Swapping residues in a minibinder against an Encephalitozoon zinc finger protein

The target is a zinc finger PHD-type domain-containing protein from Encephalitozoon.

Target sequence: MHPGYGESIRCYCRLGSEDPDMLHCDTCGNWLHTVCCGFFSNKDRRIPRREFSCFYCTRHITKADSADALFRRILSIVYTEGLKNKVWLCHRLGITEWQSSKQTRKMADEGFIRVVGKHRAISYEVVKTQETKDKIRSYFGA

Starting binder sequence: QSKEELLKAIMRRLYRRQRAILEALIAKLGSDSDDDDDFEYEIYSRFYKFAWELYKELRKKIFGQ

Predicted structure:
Amino acid sequence: MHPGYGESIRCYCRLGSEDPDMLHCDTCGNWLHTVCCGFFSNKDRRIPRREFSCFYCTRHITKADSADALFRRILSIVYTEGLKNKVWLCHRLGITEWQSSKQTRKMADEGFIRVVGKHRAISYEVVKTQETKDKIRSYFGA
Amino acid sequence: QSKEELLKAIMRRLYRRQRAILEALIAKLGSDSDDDDDFEYEIYSRFYKFAWELYKELRKKIFGQ
């Protein structure tokens, strides 16, 4: 059980750590990460202006939905803050080393990051091309 | 009916009411019709942030202090 889950934050990614942008579900009263809901930020024009209901309230959440939400959140964080290393990602999100390795590998396989440096000085470069921006948009349904 | 359910009910009512008021006020101010879309969404973004900070403070007072 991760900190904050089920007490203040009940998000699709199943993580209780806070994001800069949070969104309130008017139906259940739980808080979610805005990016996990598929919105780029709290300025996203697709956010309903009157009443927002989360997927827990409107439909069944699958394991695939949760994985997609987590990946959107990771993409958002890495694209804005960079990726120092796998340990940093563990602490930044409160995920396991296994999950950090899995997510890092997925980002690299999909071209969002690349390994740079040599030997013991390995680091990651965030790839910011039109192709990666378009791919990120598709993950957010835009 | 726990303190948690009471807090959720209070926040749900407050959040819905405040958002409706804000929407109505923005609509009246935007009647001059040259308003930037970025301004409207900036205001909503600041409201969402304020609501989150308020929730954390209220929860702290009710459960954590």

All structures here, and the binding calls drawn from them, are computed rather than measured.

Step 1. With the swaps Glu4Asp, Met11Val and Ala51Leu, the binder is predicted to bind less strongly than the parent sequence, meaning the best design so far. Val11, on its first helix, settles against target His24, and Leu51, on its second, against target Trp31. However, binder Tyr44 and Tyr48 lose their packing with target Arg49 and Ile47, which may outweigh those additions.

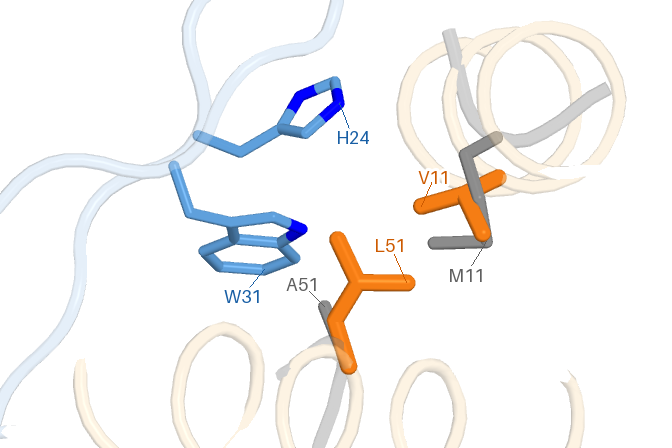
Met11Val and Ala51Leu near target His24 and Trp31, with old side chains in gray, new ones in orange and target residues in blue. Here and below, any dashes link polar atoms that lie close in one sampled model; the description keeps to bonds found in a majority of the models.

Step 2. In silico, the Trp52His variant's affinity declines. Binder Trp52 lies against target Ile9, Glu18, Met22 and Trp31 and hydrogen-bonds to Glu18. Histidine loses both Ile9 and that bond, suggesting that a smaller, more polar ring covers this largely hydrophobic patch less well.

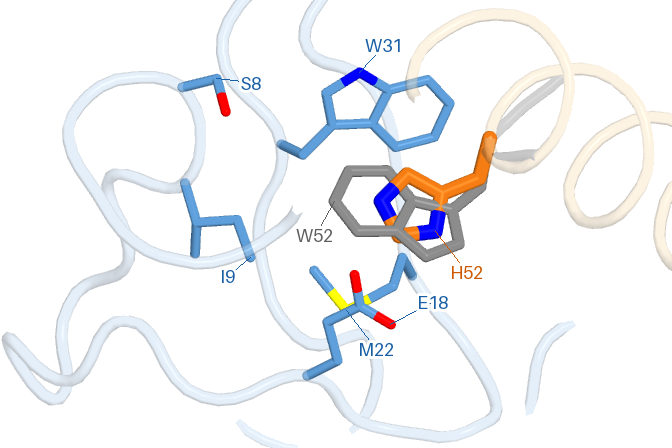
Trp52His among target Ile9, Glu18, Met22 and Trp31.

Step 3. For Glu40Gly, Tyr41Trp and Ala51Leu, the affinity prediction is a decline. Trp41 spreads over more of the target's Lys43 to Arg49 loop than tyrosine does, but Gly40 gives up a salt bridge to Arg49, and Leu51 only grazes target Trp31. The extra packing may not repay the lost charge pair.

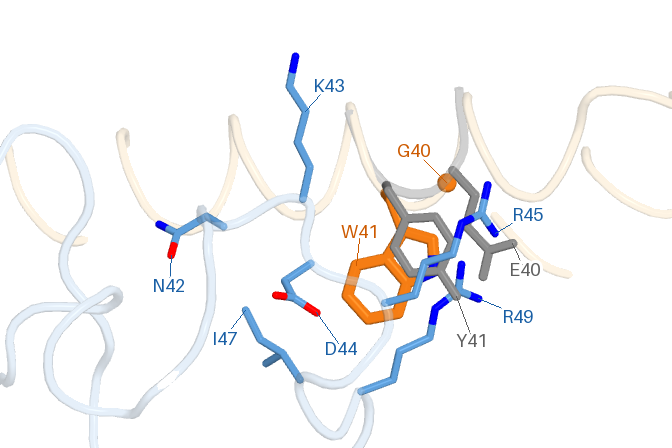
Tyr41Trp and Glu40Gly beside target Lys43, Arg45, Ile47 and Arg49.

Step 4. Take Lys8Glu, which is predicted to hurt binding. Lysine on the binder's first helix hydrogen-bonds to target Asn30, while glutamate merely brushes target Cys28. This site probably prefers a long hydrogen-bond donor.

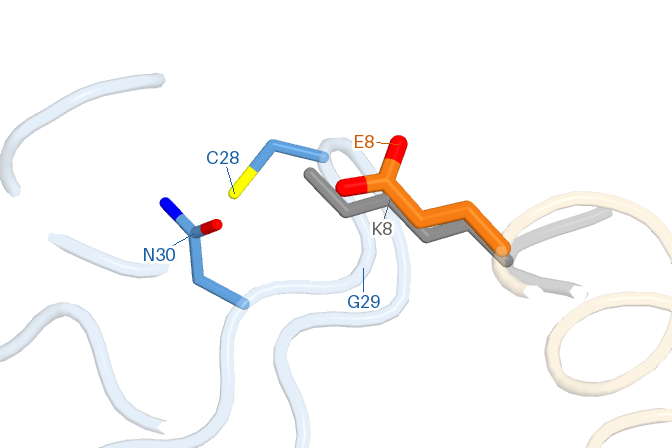
Lys8Glu beside target Cys28, Gly29 and Asn30.

Step 5. The computed binding change for Tyr41Lys, Glu42Arg and Trp52Ser is a large decrease. The variant has no reliable placement on the target, so only the old contacts offer clues. Two positive charges arrive where the binder faces target Lys43 and Arg45, and serine seems too small to replace tryptophan's packing.

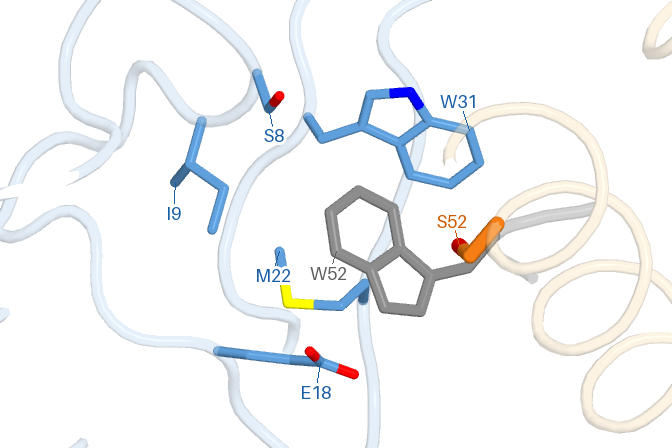
Trp52Ser overlaid on the parent's pose, with target Ile9, Glu18, Met22 and Trp31.

Step 6. The predicted binding call for Arg16Trp, Trp52Arg and Arg59Asp is a large loss. The binder's position becomes uncertain. The swaps remove arginines that contact target Glu51, Glu7 and Ser8, and put a charge where tryptophan covers target Met22 and Trp31. Any of them could contribute.

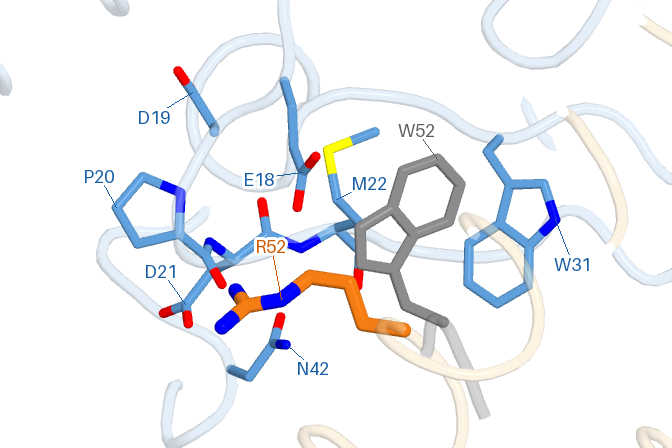
Trp52Arg overlaid on the parent's pose, with target Glu18, Met22 and Trp31.

Step 7. If the binder takes Lys8Arg and Glu42Arg, it is expected to bind about as strongly. Arg8 keeps the hydrogen bond to target Asn30 and adds one to the Cys28 backbone, fitting the donor idea from step 4. Arg42 forfeits the salt bridge to target Lys43. The effects may cancel, or both may be small, and the parent sequence stays.

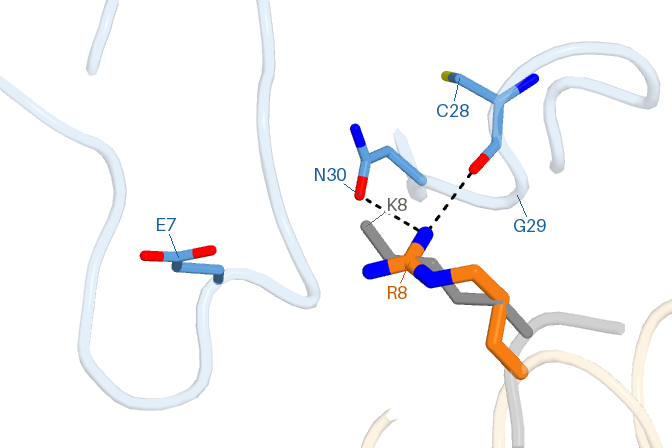
Lys8Arg near target Cys28, Gly29 and Asn30.

Step 8. In silico, affinity with Arg12Thr and Arg16Tyr is roughly on par with the parent sequence. Thr12 loses the hydrogen bonds to the target backbone at Asp26 and Thr27. One turn along, Tyr16 gives up a salt bridge to target Glu51 but bonds to and rests against Asp26, perhaps compensating.

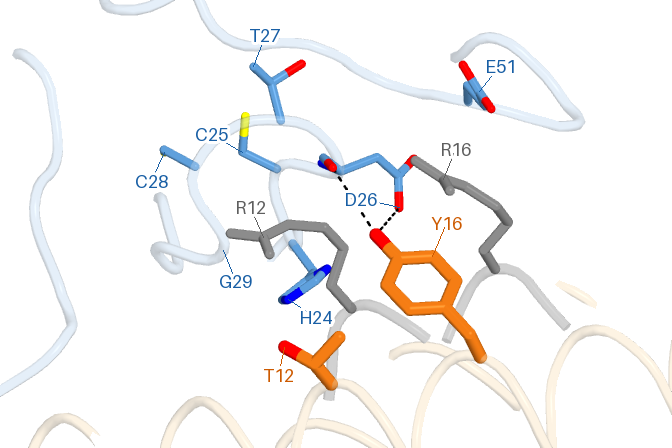
Arg16Tyr and Arg12Thr near target Asp26, Thr27 and Glu51.

Step 9. For Arg19Asn, Tyr41Asn and Trp52Val, the affinity prediction is a steep decline. No trustworthy pose emerges. In the parent sequence, Arg19 forms a salt bridge with target Asp26 and bonds to the target backbone at Arg49 and Arg50. Asparagine lacks its charge and reach, but two aromatic contacts go too, so the cause cannot be separated.

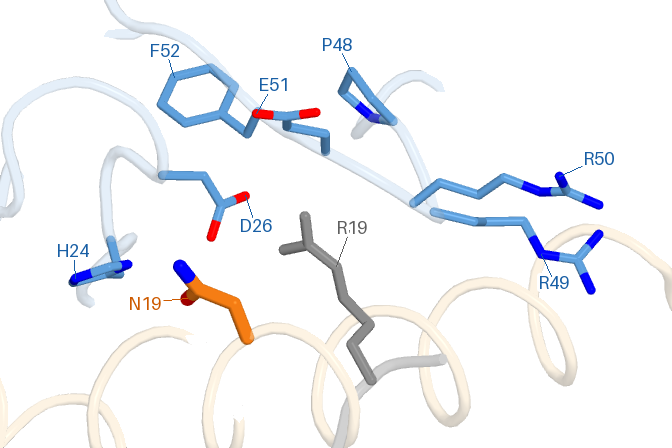
Arg19Asn overlaid on the parent's pose, with target Asp26, Arg49, Arg50 and Glu51.

Step 10. Consider Glu4Gln, Glu42Lys and Tyr44His, which together hurt modelled binding badly. Binder position 4 makes only glancing contact either way. Lys42 loses the salt bridge to target Lys43, and His44 hardly reaches target Arg49, where tyrosine packs. The bridge from binder Arg16 to target Glu51 also goes, so several losses probably add up.

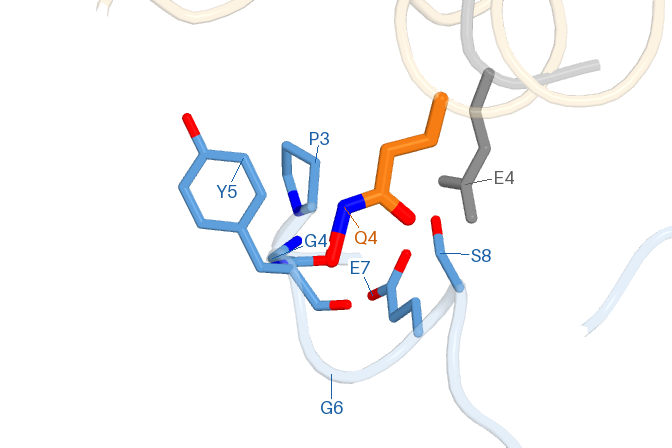
Glu4Gln near target Tyr5, Glu7 and Ser8.

Step 11. The computed binding change for Arg12His is essentially none. Histidine keeps the hydrogen bond to the target's Asp26 backbone and drops the one to Thr27. As step 8 also suggests, arginine seems dispensable here. The starting design remains the parent sequence.

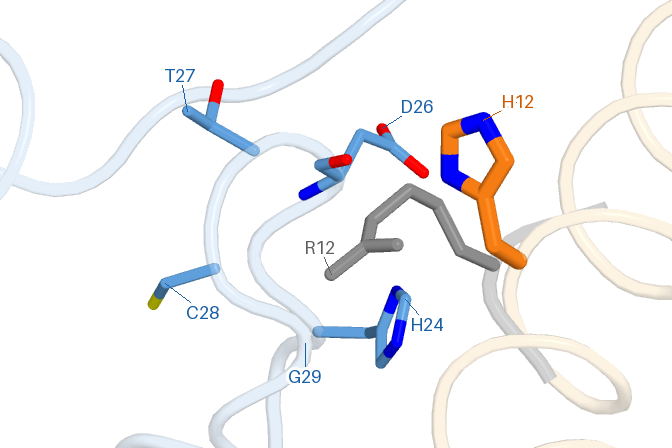
Arg12His beside target Asp26 and Thr27.

Step 12. The predicted binding call for Tyr41Asp and Ser45Gly is a gain. Like tyrosine, Asp41 rests against target Lys43 and Arg45, but it adds salt bridges to Arg45 and Arg49. Gly45 has less contact than serine with target Asn42 and Lys43. Matching an acid to this basic loop is a plausible explanation, though neither swap is tested alone. Both enter the parent sequence.

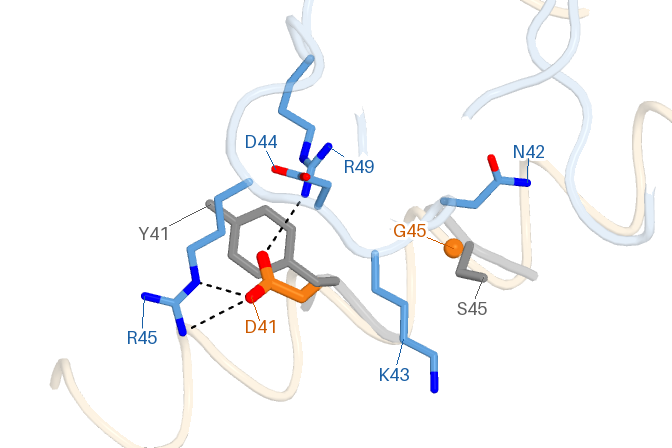
Tyr41Asp and Ser45Gly beside target Asn42, Lys43, Arg45 and Arg49.

Step 13. If this new parent takes Glu23Leu and Arg59Glu, it is expected to bind far less strongly. The complex cannot be placed reliably. Leucine cannot keep binder Glu23's salt bridge to target Arg50. Binder Arg59 bonds to the target's Gly6 backbone and lies against Glu7, which might repel a glutamate.

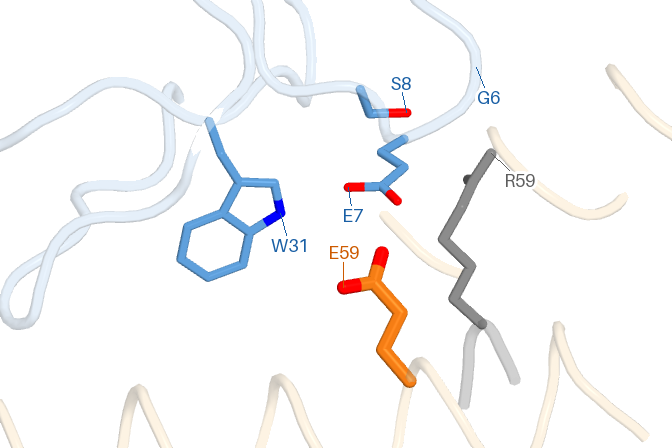
Arg59Glu overlaid on the parent's pose, with target Gly6, Glu7 and Ser8.

Step 14. In silico, affinity with Met11Leu, Tyr15Asn and Glu42Asp falls sharply. In the parent sequence, Met11 and Tyr15 both touch target Trp31, Tyr15 also covers target His24, and Glu42 pairs with target Lys43. Removing the ring and shortening the acid could weaken both areas, but there is no dependable pose to check.

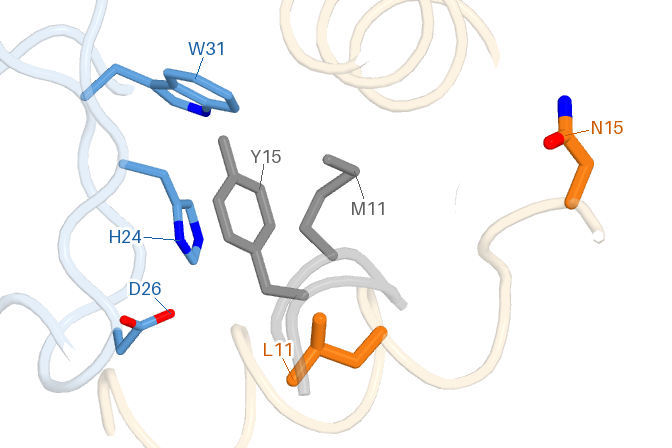
Tyr15Asn and Met11Leu overlaid on the parent's pose, with target His24, Asp26 and Trp31.

Step 15. For Glu42Tyr, Tyr48Trp and Lys56Ile, the affinity prediction is a large decline. Trp48 reaches target Leu23, His24 and Trp31, keeping Asn42 but leaving Ile47. Meanwhile Tyr42 and Ile56 abandon salt bridges to target Lys43 and Glu18. As in step 3, broader aromatic packing does not appear to offset lost charge pairs.

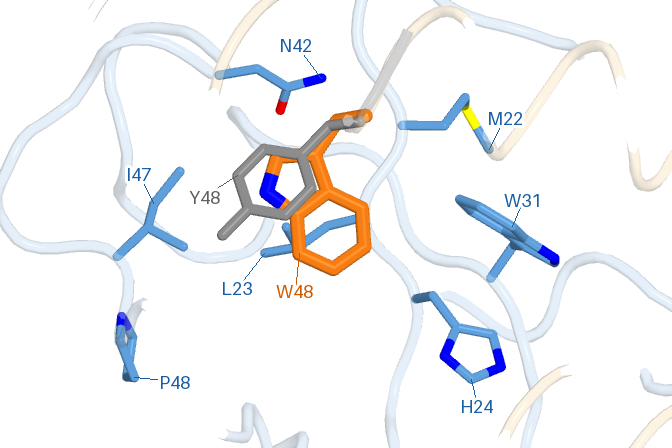
Tyr48Trp among target Leu23, His24, Trp31, Asn42 and Ile47.

Step 16. The computed binding change for Asp41Tyr and Lys56Glu is a large decrease. The pose is unresolved, but charge offers a likely reason. Tyr41 cannot form salt bridges with target Arg45 and Arg49, and Glu56 would face target Glu18 with the same charge.

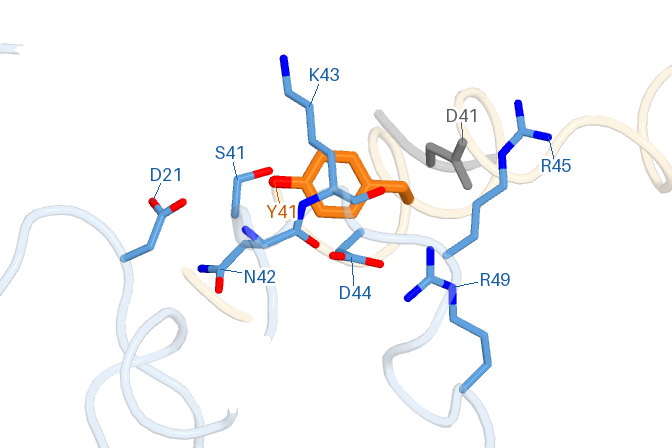
Asp41Tyr overlaid on the parent's pose, with target Lys43, Arg45 and Arg49.

Step 17. Now take Lys56Trp and Arg59Lys, which are predicted to hurt binding severely. Trp56 leaves target Glu18 for His2 and Tyr5. Lys59 trades contacts with target Gly6 and Glu7 for Tyr5 and a hydrogen bond to Ser8. Every variant lacking binder Lys56 fares much worse, which points to its salt bridge, although each carries other swaps.

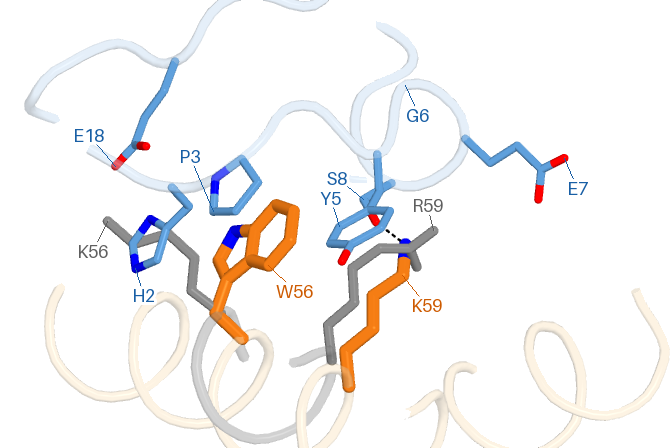
Lys56Trp and Arg59Lys near target His2, Tyr5, Ser8 and Glu18.

Step 18. The predicted binding call for Tyr55Phe is a gain. Removing the hydroxyl costs hydrogen bonds to the target's Glu7 backbone and Ser8, yet the ring stays on target Trp31 and packs against Ser8. Elsewhere, binder Arg16 bonds to the target's Asp26 backbone and regains its bridge to Glu51. A nonpolar ring may let the binder seat better, though the local contacts do not settle why. Phe55 joins the parent sequence.

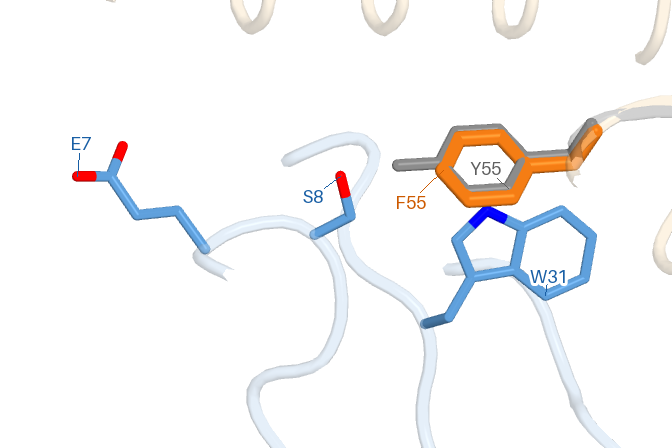
Tyr55Phe beside target Glu7, Ser8 and Trp31.

Step 19. If the binder takes Glu4Met, Tyr44Arg and Tyr48Arg, it is expected to bind more strongly. Arg48 keeps tyrosine's packing against target Asn42 and Ile47, loses Leu23, and adds a hydrogen bond to the Asn42 backbone. Met4 rests on target Ser8 without glutamate's hydrogen bonds, and Arg44 lies against target Arg49 despite their like charges. The new backbone bond and a fresh bridge from binder Arg19 to target Glu51 may help, but no single swap can be credited. All three are kept.

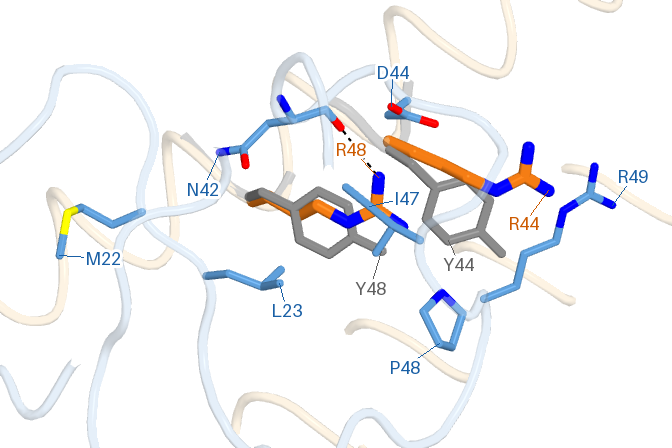
Tyr48Arg and Tyr44Arg near target Asn42, Ile47 and Arg49.

The best design carries Glu4Met, Tyr41Asp, Tyr44Arg, Ser45Gly, Tyr48Arg and Tyr55Phe. Its interface is modelled with confidence, and it is predicted to bind far better than the start.

Final binder sequence: QSKMELLKAIMRRLYRRQRAILEALIAKLGSDSDDDDDFEDEIRGRFRKFAWELFKELRKKIFGQ

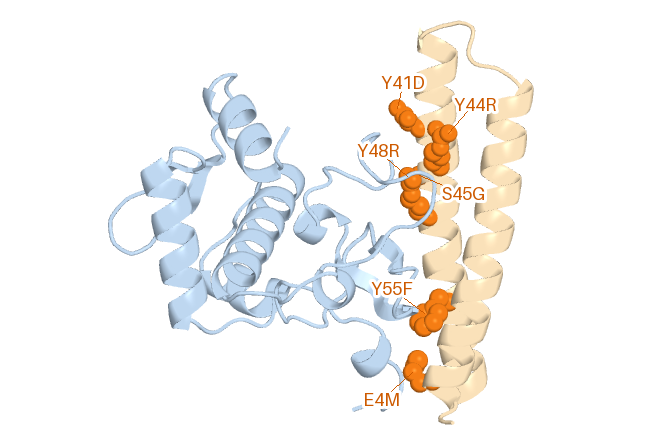
The whole final complex, with the target in pale blue, the binder in pale orange and side chains that differ from the start as orange spheres.

For this target, the predictions favor an aromatic center on the binder's second helix: tryptophan at 52 over target Ile9, Met22 and Trp31, and phenylalanine at 55 beside it. On the first helix, they favor lysine or arginine at 8 to donate a hydrogen bond to target Asn30. Single swaps support the importance of all three positions, whereas binder position 12 tolerates change.

Around that center, the predictions favor matched charges, though this evidence comes from combined swaps. Binder acids at 41 and 42 face target Arg45 and Lys43, binder Lys56 pairs with target Glu18, and binder Arg19 with target Asp26 and Glu51. The best design also has Tyr15 on target His24, Arg48 reaching the target's Asn42 backbone and Arg59 bonding to target Ser8. The predictions argue against small or charged residues at binder position 52, acids at 8, 56 or 59, and giving up salt bridges for extra aromatic bulk.